# Minibinder design against a Pirellulaceae carboxypeptidase regulatory-like domain

A glycine flanked by two more glycines marks this site, leaving a stretch of strand with no side chains to cover its backbone. It belongs to the target, a carboxypeptidase regulatory-like domain-containing protein from Pirellulaceae.

Target sequence: MRYYSIVALLGLVALTGCGADTKSGEVKVQGTVSIDGQPVPTGSISFVAVDKSTPTGGGVIKEGNFTGYTMQGEKKVLIVGNKIVGQVKLYDTPDSGMRDKYESIVPPVYNAVQLTPLTVTIDGPRDDLSFELDSKAK

Starting minibinder, 75 residues: MESKFYDKLREFLKKNPSDSTIYELAQQYHFYLKNGFFDYASIIFDAITSKFSSDEIDRFMDILDDIFEEYRKSQ

Co-folded model of the target and the binder:
């Protein structure tokens, strides 16, 4: 009977789980972003290593929810966000179609790495993050 | 280099973007974020949200989600 490959397969399988703490690199993070208690409709979130040891992670914000990917560690968090405020012409022509007009709703301090008050420690996958922004932040 | 960035962005904003054009913008946004060029990333994001239709913005966001996920898998 040919079971010689079983021994080789068991040897390979037994080693795959022991060093997993360094294999993934980035972990998945999820949560919410609101400003003055209102969900940020459209935006982007960034996770910047405080010690500059790892590349910036990030993700998109949709309807106040985000999914992102980042290396573990202490992070400064940057956020940009917009909302629909009206309609404008898609092209500068008389018969142009219309599009939604977006305006920034997140103060500039939240997108400045030296000024952002937002920090988080990422020590594994997270789905419980919550960032509450103040429209009057300076 | 800054001149080429603005020239290329202006070209993307002149016409209805194809999926490949939206993909390239999302790739550039991700590149600037990863390398700490947050001003350029913000300019791309603001340009897309001020010039694209809601459907085109949704496609950009979906593509950017995929780019972040694929980057994680490649590390």
């Amino acid at each position: 009977m040919r079971y010689y490959s079983i021994v080789a397969l068991l040897g390979l399988v037994a080693l795959t789980g022991c060093g997993a703490d360094t294999k993934s690199g980035e972990v998945k993070v999820q949560g919410t972003v609101s400003i003055d208690g209102q969900p940020v409709p459209t935006g982007s979130i960034s996770f910047v290593a405080v010690d500059k040891s790892t590349p910036t992670g990030g993700g998109v914000i949709k309807e106040g929810n985000f999914t992102g990917y980042t290396m573990q560690g202490e992070k400064k968090v940057l956020i940009v966000g917009n909302k629909i405020v009206g309609q404008v012409k898609l092209y500068d022509t008389p018969d142009s179609g219309m599009r939604d007009k977006y305006e920034s709703i997140v103060p500039p301090v939240y997108n400045a790495v030296q000024l952002t008050p937002l920090t988080v420690t990422i020590d594994g996958p997270r789905d419980d993050l919550s960032f509450e922004l103040d429209s009057k932040a300076k | 280099m800054e001149s080429k960035f603005y020239d290329k962005l202006r070209e993307f904003l002149k016409k209805n973007p194809s999926d490949s054009t939206i993909y390239e913008l999302a790739q550039q946004y991700h590149f600037y974020l990863k390398n700490g060029f947050f001003d350029y990333a913000s300019i791309i994001f603001d340009a897309i949200t001020s010039k694209f239709s809601s459907d085109e913005i949704d496609r950009f966001m979906d593509i950017l989600d995929d780019i972040f996920e694929e980057y994680r898998k490649s590390q």

All structures and binding outcomes here are computed predictions, and none has been measured.

Binder helix 2 meets target E26, S44 and T56. Helix 3 rests F38 against target V48, T56 and L78, and F45 against target T42, G43 and V80. Helix 4 crosses target G58, G59, V60 and Y69. Each variant is compared with the parent sequence, the best design up to that point. Residues belong to the binder unless labelled as the target's.

## 1. D65L

For the D65L variant, predicted binding strength grows substantially. On helix 4, D65 lies against target V60 and forms a salt bridge with target K62. Leucine gives up the bridge but spreads across target V60, T67 and Y69, suggesting that this patch prefers a hydrophobic cover to a charge. D65L is carried forward.

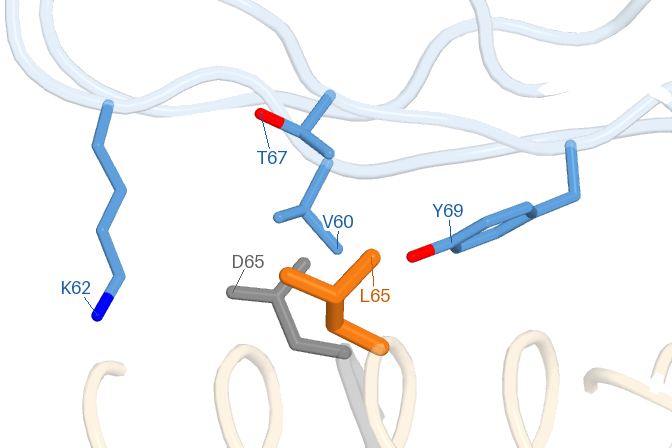
D65L beside target V60, K62, T67 and Y69, with the old side chain gray, the new one orange and target residues blue. Dashes in these pictures mark polar contacts in a single prediction; only those that persist from model to model count as bonds in the text.

## 2. D39E

The D39E variant is expected to bind about as well as the parent sequence. Neither acid at this helix 3 position holds a steady contact with the target, so the added length apparently finds no partner. D39 stays.

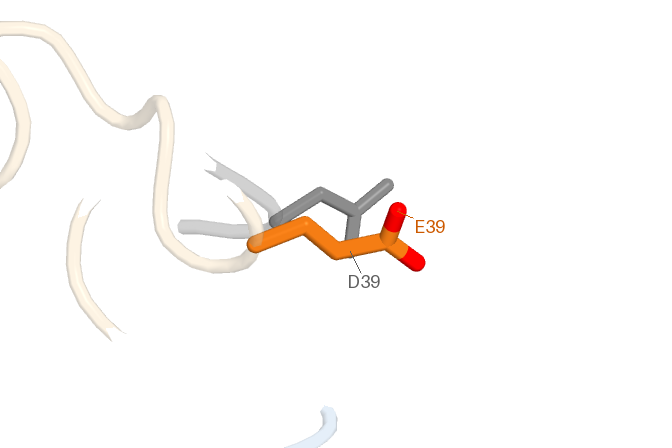
D39E, with no target residue near enough to draw.

## 3. F38W

F38W is predicted to be highly detrimental to binding. F38 nestles among target V48, T56, L78 and V113, whereas the tryptophan variant cannot be placed reliably on the target. The larger indole probably overfills this mostly hydrophobic patch, and F38 is retained.

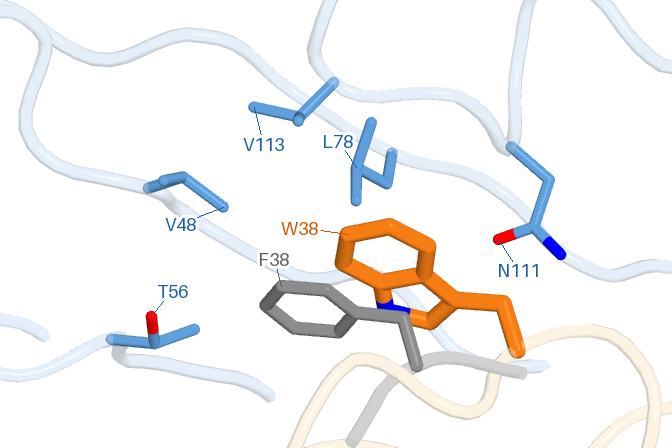
F38W among target V48, T56, L78, N111 and V113.

## 4. S53W

With S53W, modelled binding strength shrinks sharply. S53, in the loop before helix 4, only grazes target R99. Tryptophan reaches target L90, M98 and R99, but L33 loses its packing against target S46 and T56, as does T49 against target N82. Its bulk may shift the binder at a cost elsewhere, and it is not kept.

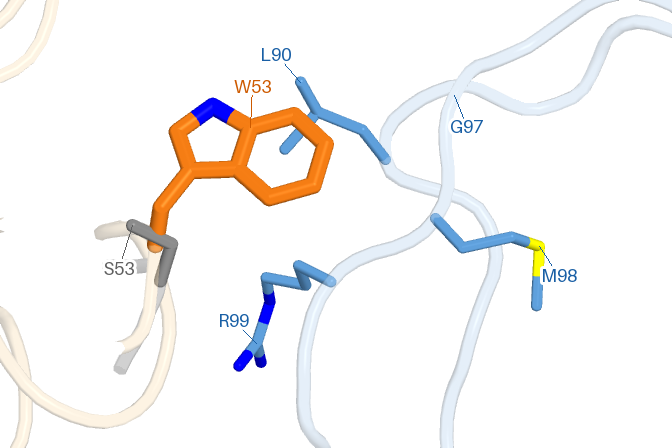
S53W near target L90, G97, M98 and R99.

## 5. L65F

The L65F variant is expected to bind more weakly than the parent sequence. Phenylalanine covers target V60, T67 and Y69 as leucine does, but the S42 hydrogen bond to target N111 and some L33 packing disappear. The rigid ring may fit less comfortably, despite gains at Y29 and T49. Leucine stays.

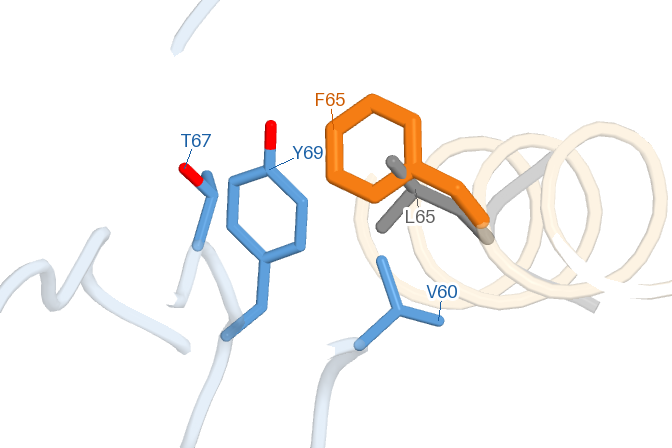
L65F beside target V60, T67 and Y69.

## 6. E69V and R72N

Together, E69V and R72N are predicted to harm binding severely. Both helix 4 positions still touch target Y69, but the shorter asparagine loses arginine's packing and hydrogen bond to the backbone at target E26. That is a plausible cause, although neither substitution is tested alone. Both are dropped.

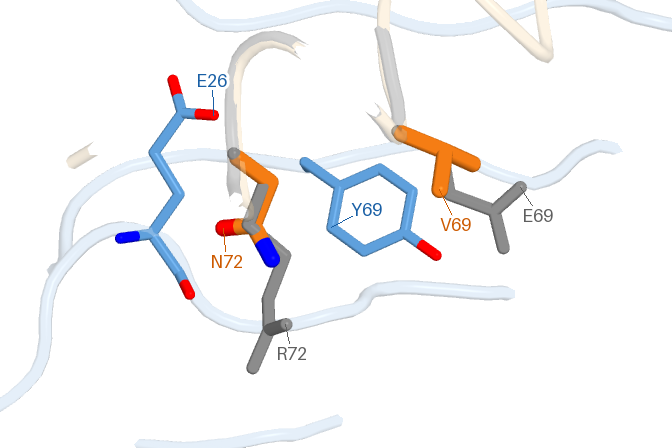
E69V and R72N near target E26 and Y69, with the old binder laid onto the new pose.

## 7. L33F and F52I

For the L33F and F52I variant, computed binding strength falls steeply. L33 on helix 2 lies against target S46 and T56, while loop residue F52 only brushes target R99. No dependable complex emerges after the change. Crowding at position 33 or altered packing around the loop could be responsible, and neither substitution is kept.

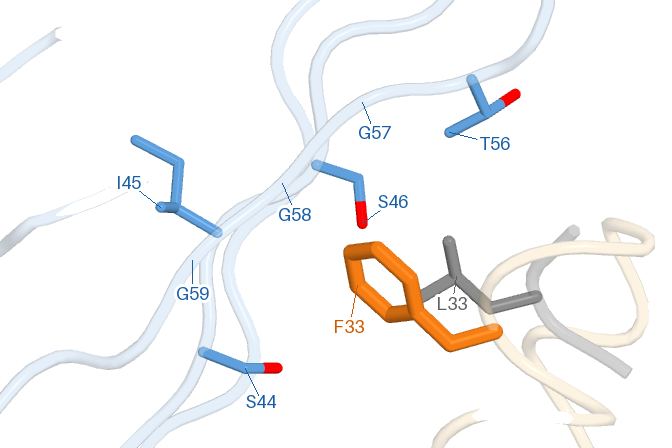
L33F near target S44 to S46 and T56 to G59.

## 8. L33Y

The L33Y variant is expected to bind far more weakly than the parent sequence. Leucine's fit against target S46 and T56 gives way to an uncertain binding arrangement. This single substitution suggests that a six-membered ring is too bulky here, which could also account for the preceding variant. L33 remains.

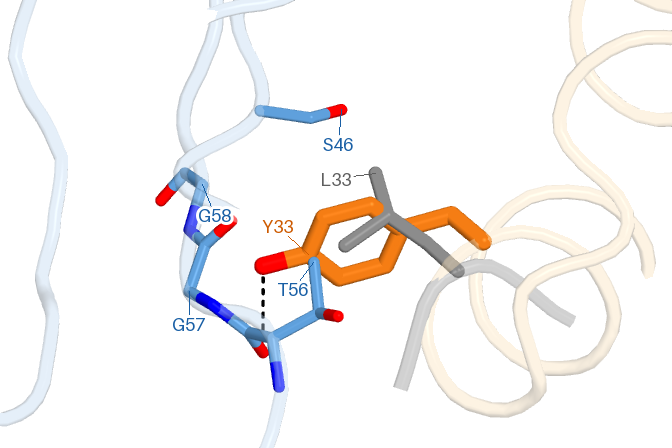
L33Y beside target S46, T56, G57 and G58.

## 9. D58F

Applied to this binder, D58F is predicted to be very damaging. D58 on helix 4 makes only glancing contact with target K62, yet the variant has no well-defined placement. The contacts do not explain so large a loss, though removing an acid near a lysine may contribute. D58 is retained.

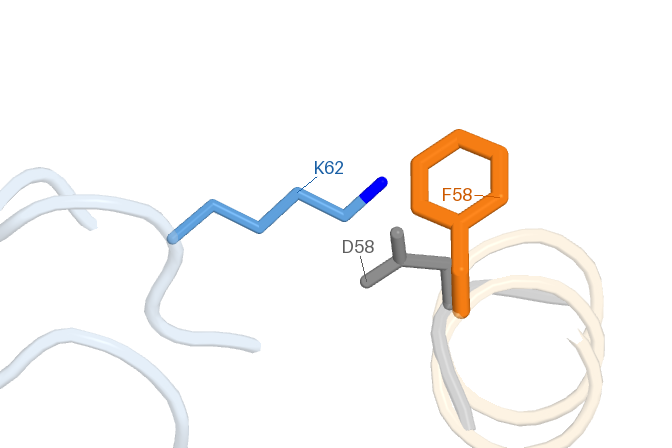
D58F near target K62, with the variant laid onto the earlier design's pose.

## 10. S53T

With S53T, predicted binding strength grows. Where serine skims target R99, threonine settles against target L90. Its extra methyl group may supply hydrophobic contact without the disturbance seen with tryptophan, which reaches the same leucine. S53T joins D65L in the parent sequence.

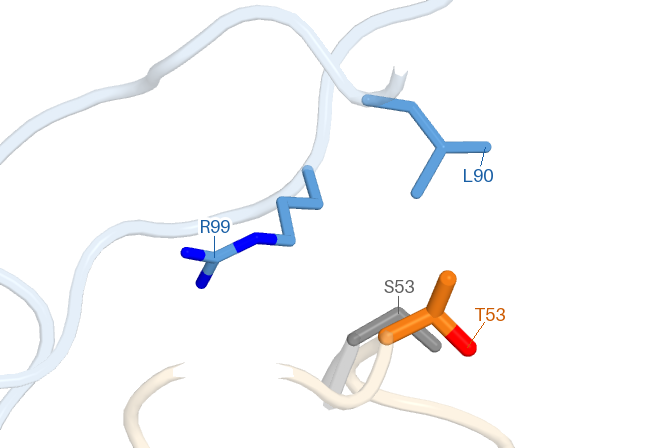
S53T near target L90 and R99.

## 11. F68T

The F68T variant is expected to show much weaker binding than the parent sequence. F68 on helix 4 lies over target G58 and G59, and with threonine the binder's position becomes uncertain. Glycines let a flat ring approach the backbone closely, an arrangement that a short, branched side chain probably cannot reproduce. F68T is set aside.

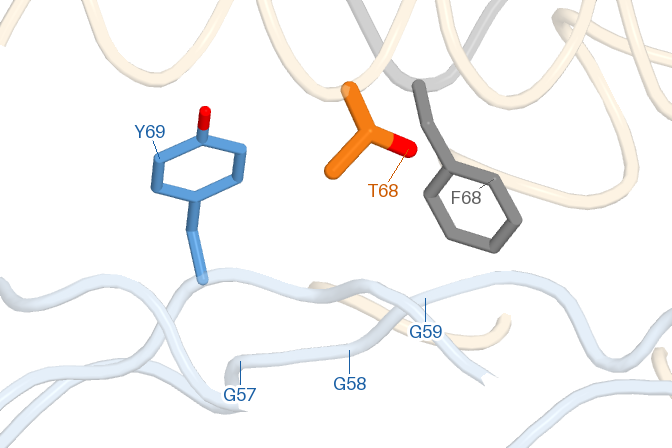
F68T beside target G57, G58, G59 and Y69.

## 12. K51G

K51G is predicted to be detrimental to binding. K51, at the end of helix 3, scarcely reaches target R99, and glycine makes no lasting contact. With so little direct contact lost, the cost may come from glycine's tendency to destabilize helices. K51 stays.

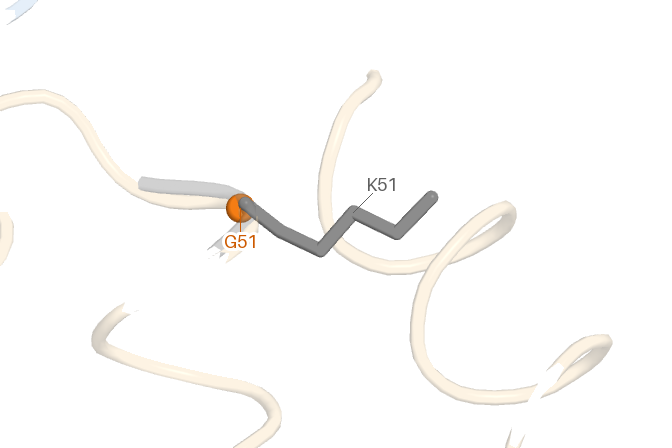
K51G, with the old binder laid onto the new pose and no target residue near enough to draw.

## 13. T49I and F52I

For the T49I and F52I variant, modelled binding strength drops greatly. T49 on helix 3 rests against target N82 and Y102, and F52 sits at the fringe near target R99. The variant yields no reliable complex. F52I now appears in two poorly performing pairs, but never alone, so its share is unknown. Neither substitution is adopted.

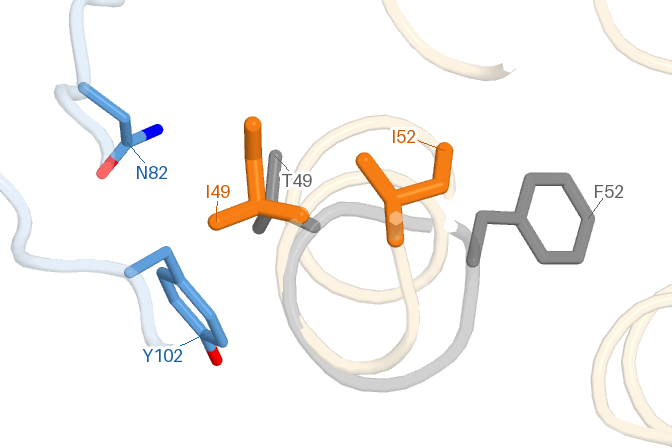
T49I and F52I with target N82 and Y102.

## 14. L33H

The L33H variant is expected to bind on par with the parent sequence. In this parent, leucine only lightly touches target S44, S46 and T56. Histidine, smaller than tyrosine, fits against target S46 and T56 and hydrogen bonds to the serine. However, K34 loses its hold on target E26 and T56, so gains and losses may cancel. L33 is kept.

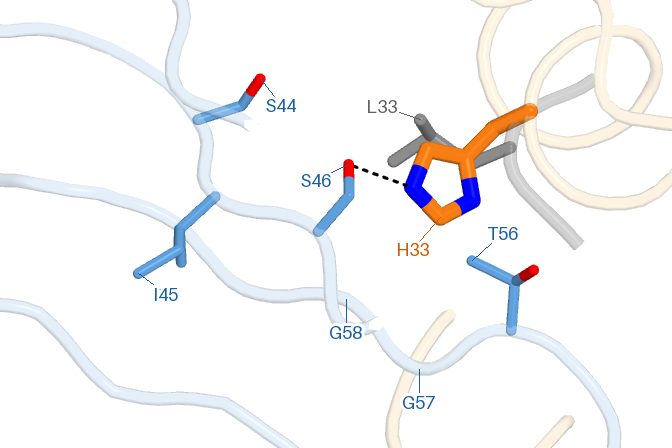
L33H near target S44 to S46 and T56 to G58.

## 15. K34R and F68Y

Applied together, K34R and F68Y are predicted to benefit binding. On helix 2, R34 preserves lysine's salt bridge with target E26 and its hydrogen bond to the backbone of target T56, while trading packing on that threonine for a bond between the two backbones. Y68 keeps a ring over target G58 and G59. Elsewhere, T53 loses its packing against target L90. Neither substitution can be credited separately, and both are carried forward.

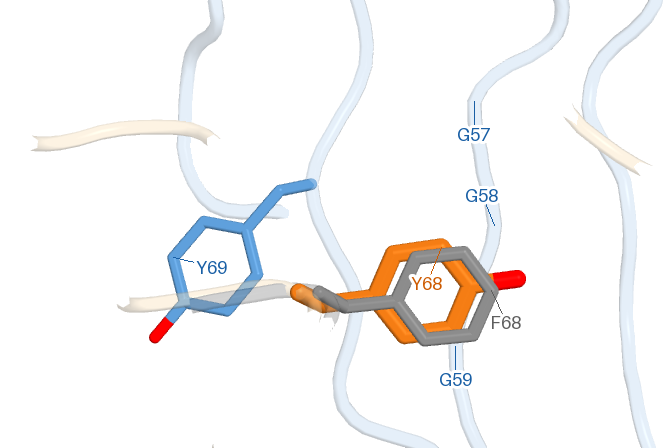
F68Y beside target G57, G58, G59 and Y69.

## 16. Y68M

With Y68M, computed binding strength shrinks. Methionine still covers target G58 and G59 and also reaches target Y69, but hydrogen bonds from R34 to target T56 and from E69 to target Y69 are lost. A flexible chain appears to suit the flat glycine surface less well than a ring. Y68 remains.

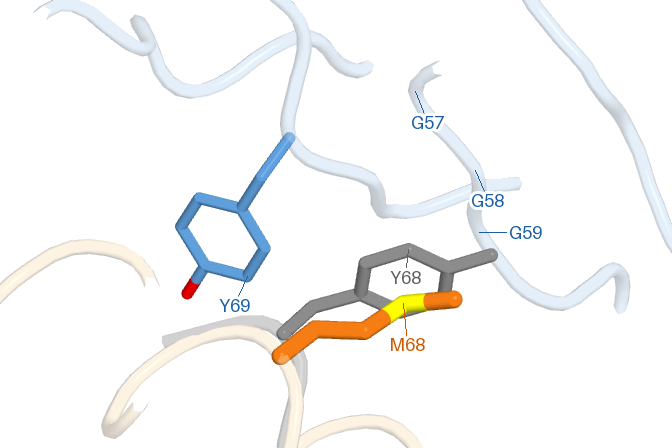
Y68M beside target G57, G58, G59 and Y69.

## 17. D39E and M61Q

The D39E and M61Q variant is expected to bind much more weakly than the parent sequence. Position 39 again has no steady contact. M61 on helix 4 loosely touches target T42, G43 and V60, whereas glutamine meets target V60 and K62 and hydrogen bonds to the backbone of target G43 and I61. Since D39E alone is neutral in an earlier parent, M61Q is the likelier cause: its new bonds may not repay the cost of removing an amide from water. Both are discarded.

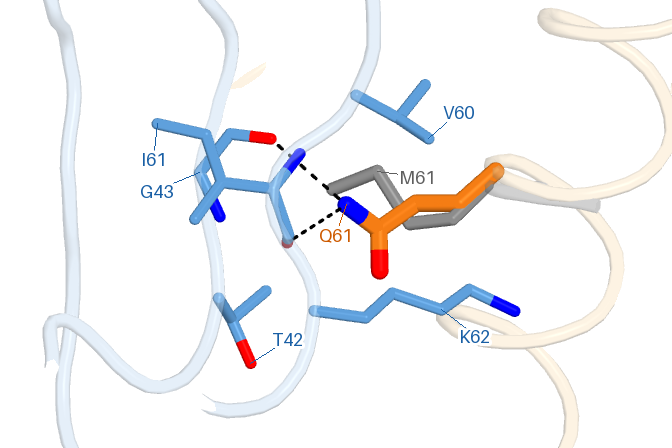
M61Q near target T42, G43, V60, I61 and K62.

## 18. F38E

F38E is predicted to be strongly detrimental to binding. Without the ring against target V48, T56, L78 and V113, the binder finds no convincing placement. Burying a carboxylate in this largely nonpolar patch is probably costly, and F38 stays.

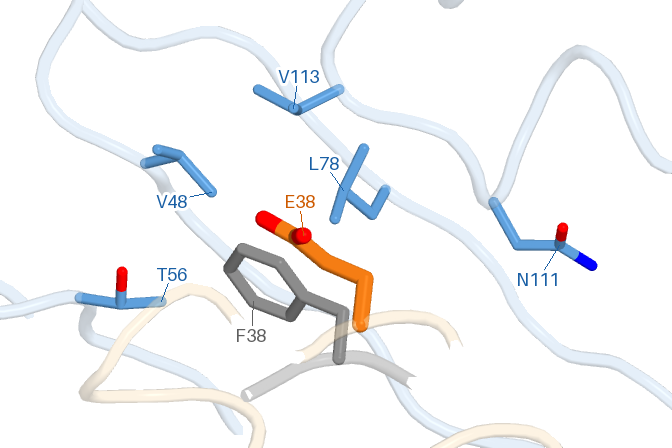
F38E among target V48, T56, L78, N111 and V113.

## What this target wants from a binder

The best design is variant 15, which carries K34R, S53T, D65L and F68Y. It is predicted to bind far better than the starting minibinder, with a confidently modelled interface.

Final sequence: MESKFYDKLREFLKKNPSDSTIYELAQQYHFYLRNGFFDYASIIFDAITSKFTSDEIDRFMDILLDIYEEYRKSQ

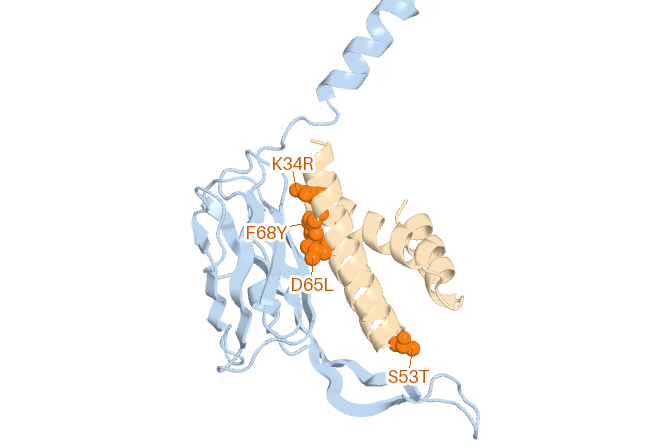
The final complex, with the target pale blue, the binder pale orange and side chains that differ from the start as orange spheres.

The predictions favor hydrophobic side chains matched in size and shape to the target's strands: phenylalanine at 38 against target V48 and L78, leucine at 65 against target V60 and T67, and an aromatic ring at 68 over target G58 and G59. Around these, they favor a small threonine at 53 and long basic side chains at 34 and 72 near target E26, although those two positions are changed only in paired substitutions. Y29, S42, F45, S50, S54, I57 and L64 also support the modelled interface, but their alternatives are untested.

The predictions argue against tryptophan at 38 or 53, tyrosine at 33, phenylalanine at 58 or 65, acids at 38 or 65, glycine at 51 and probably glutamine at 61. Extra contacts at one position are a poor guide on their own, since several variants gain them while predicted binding falls.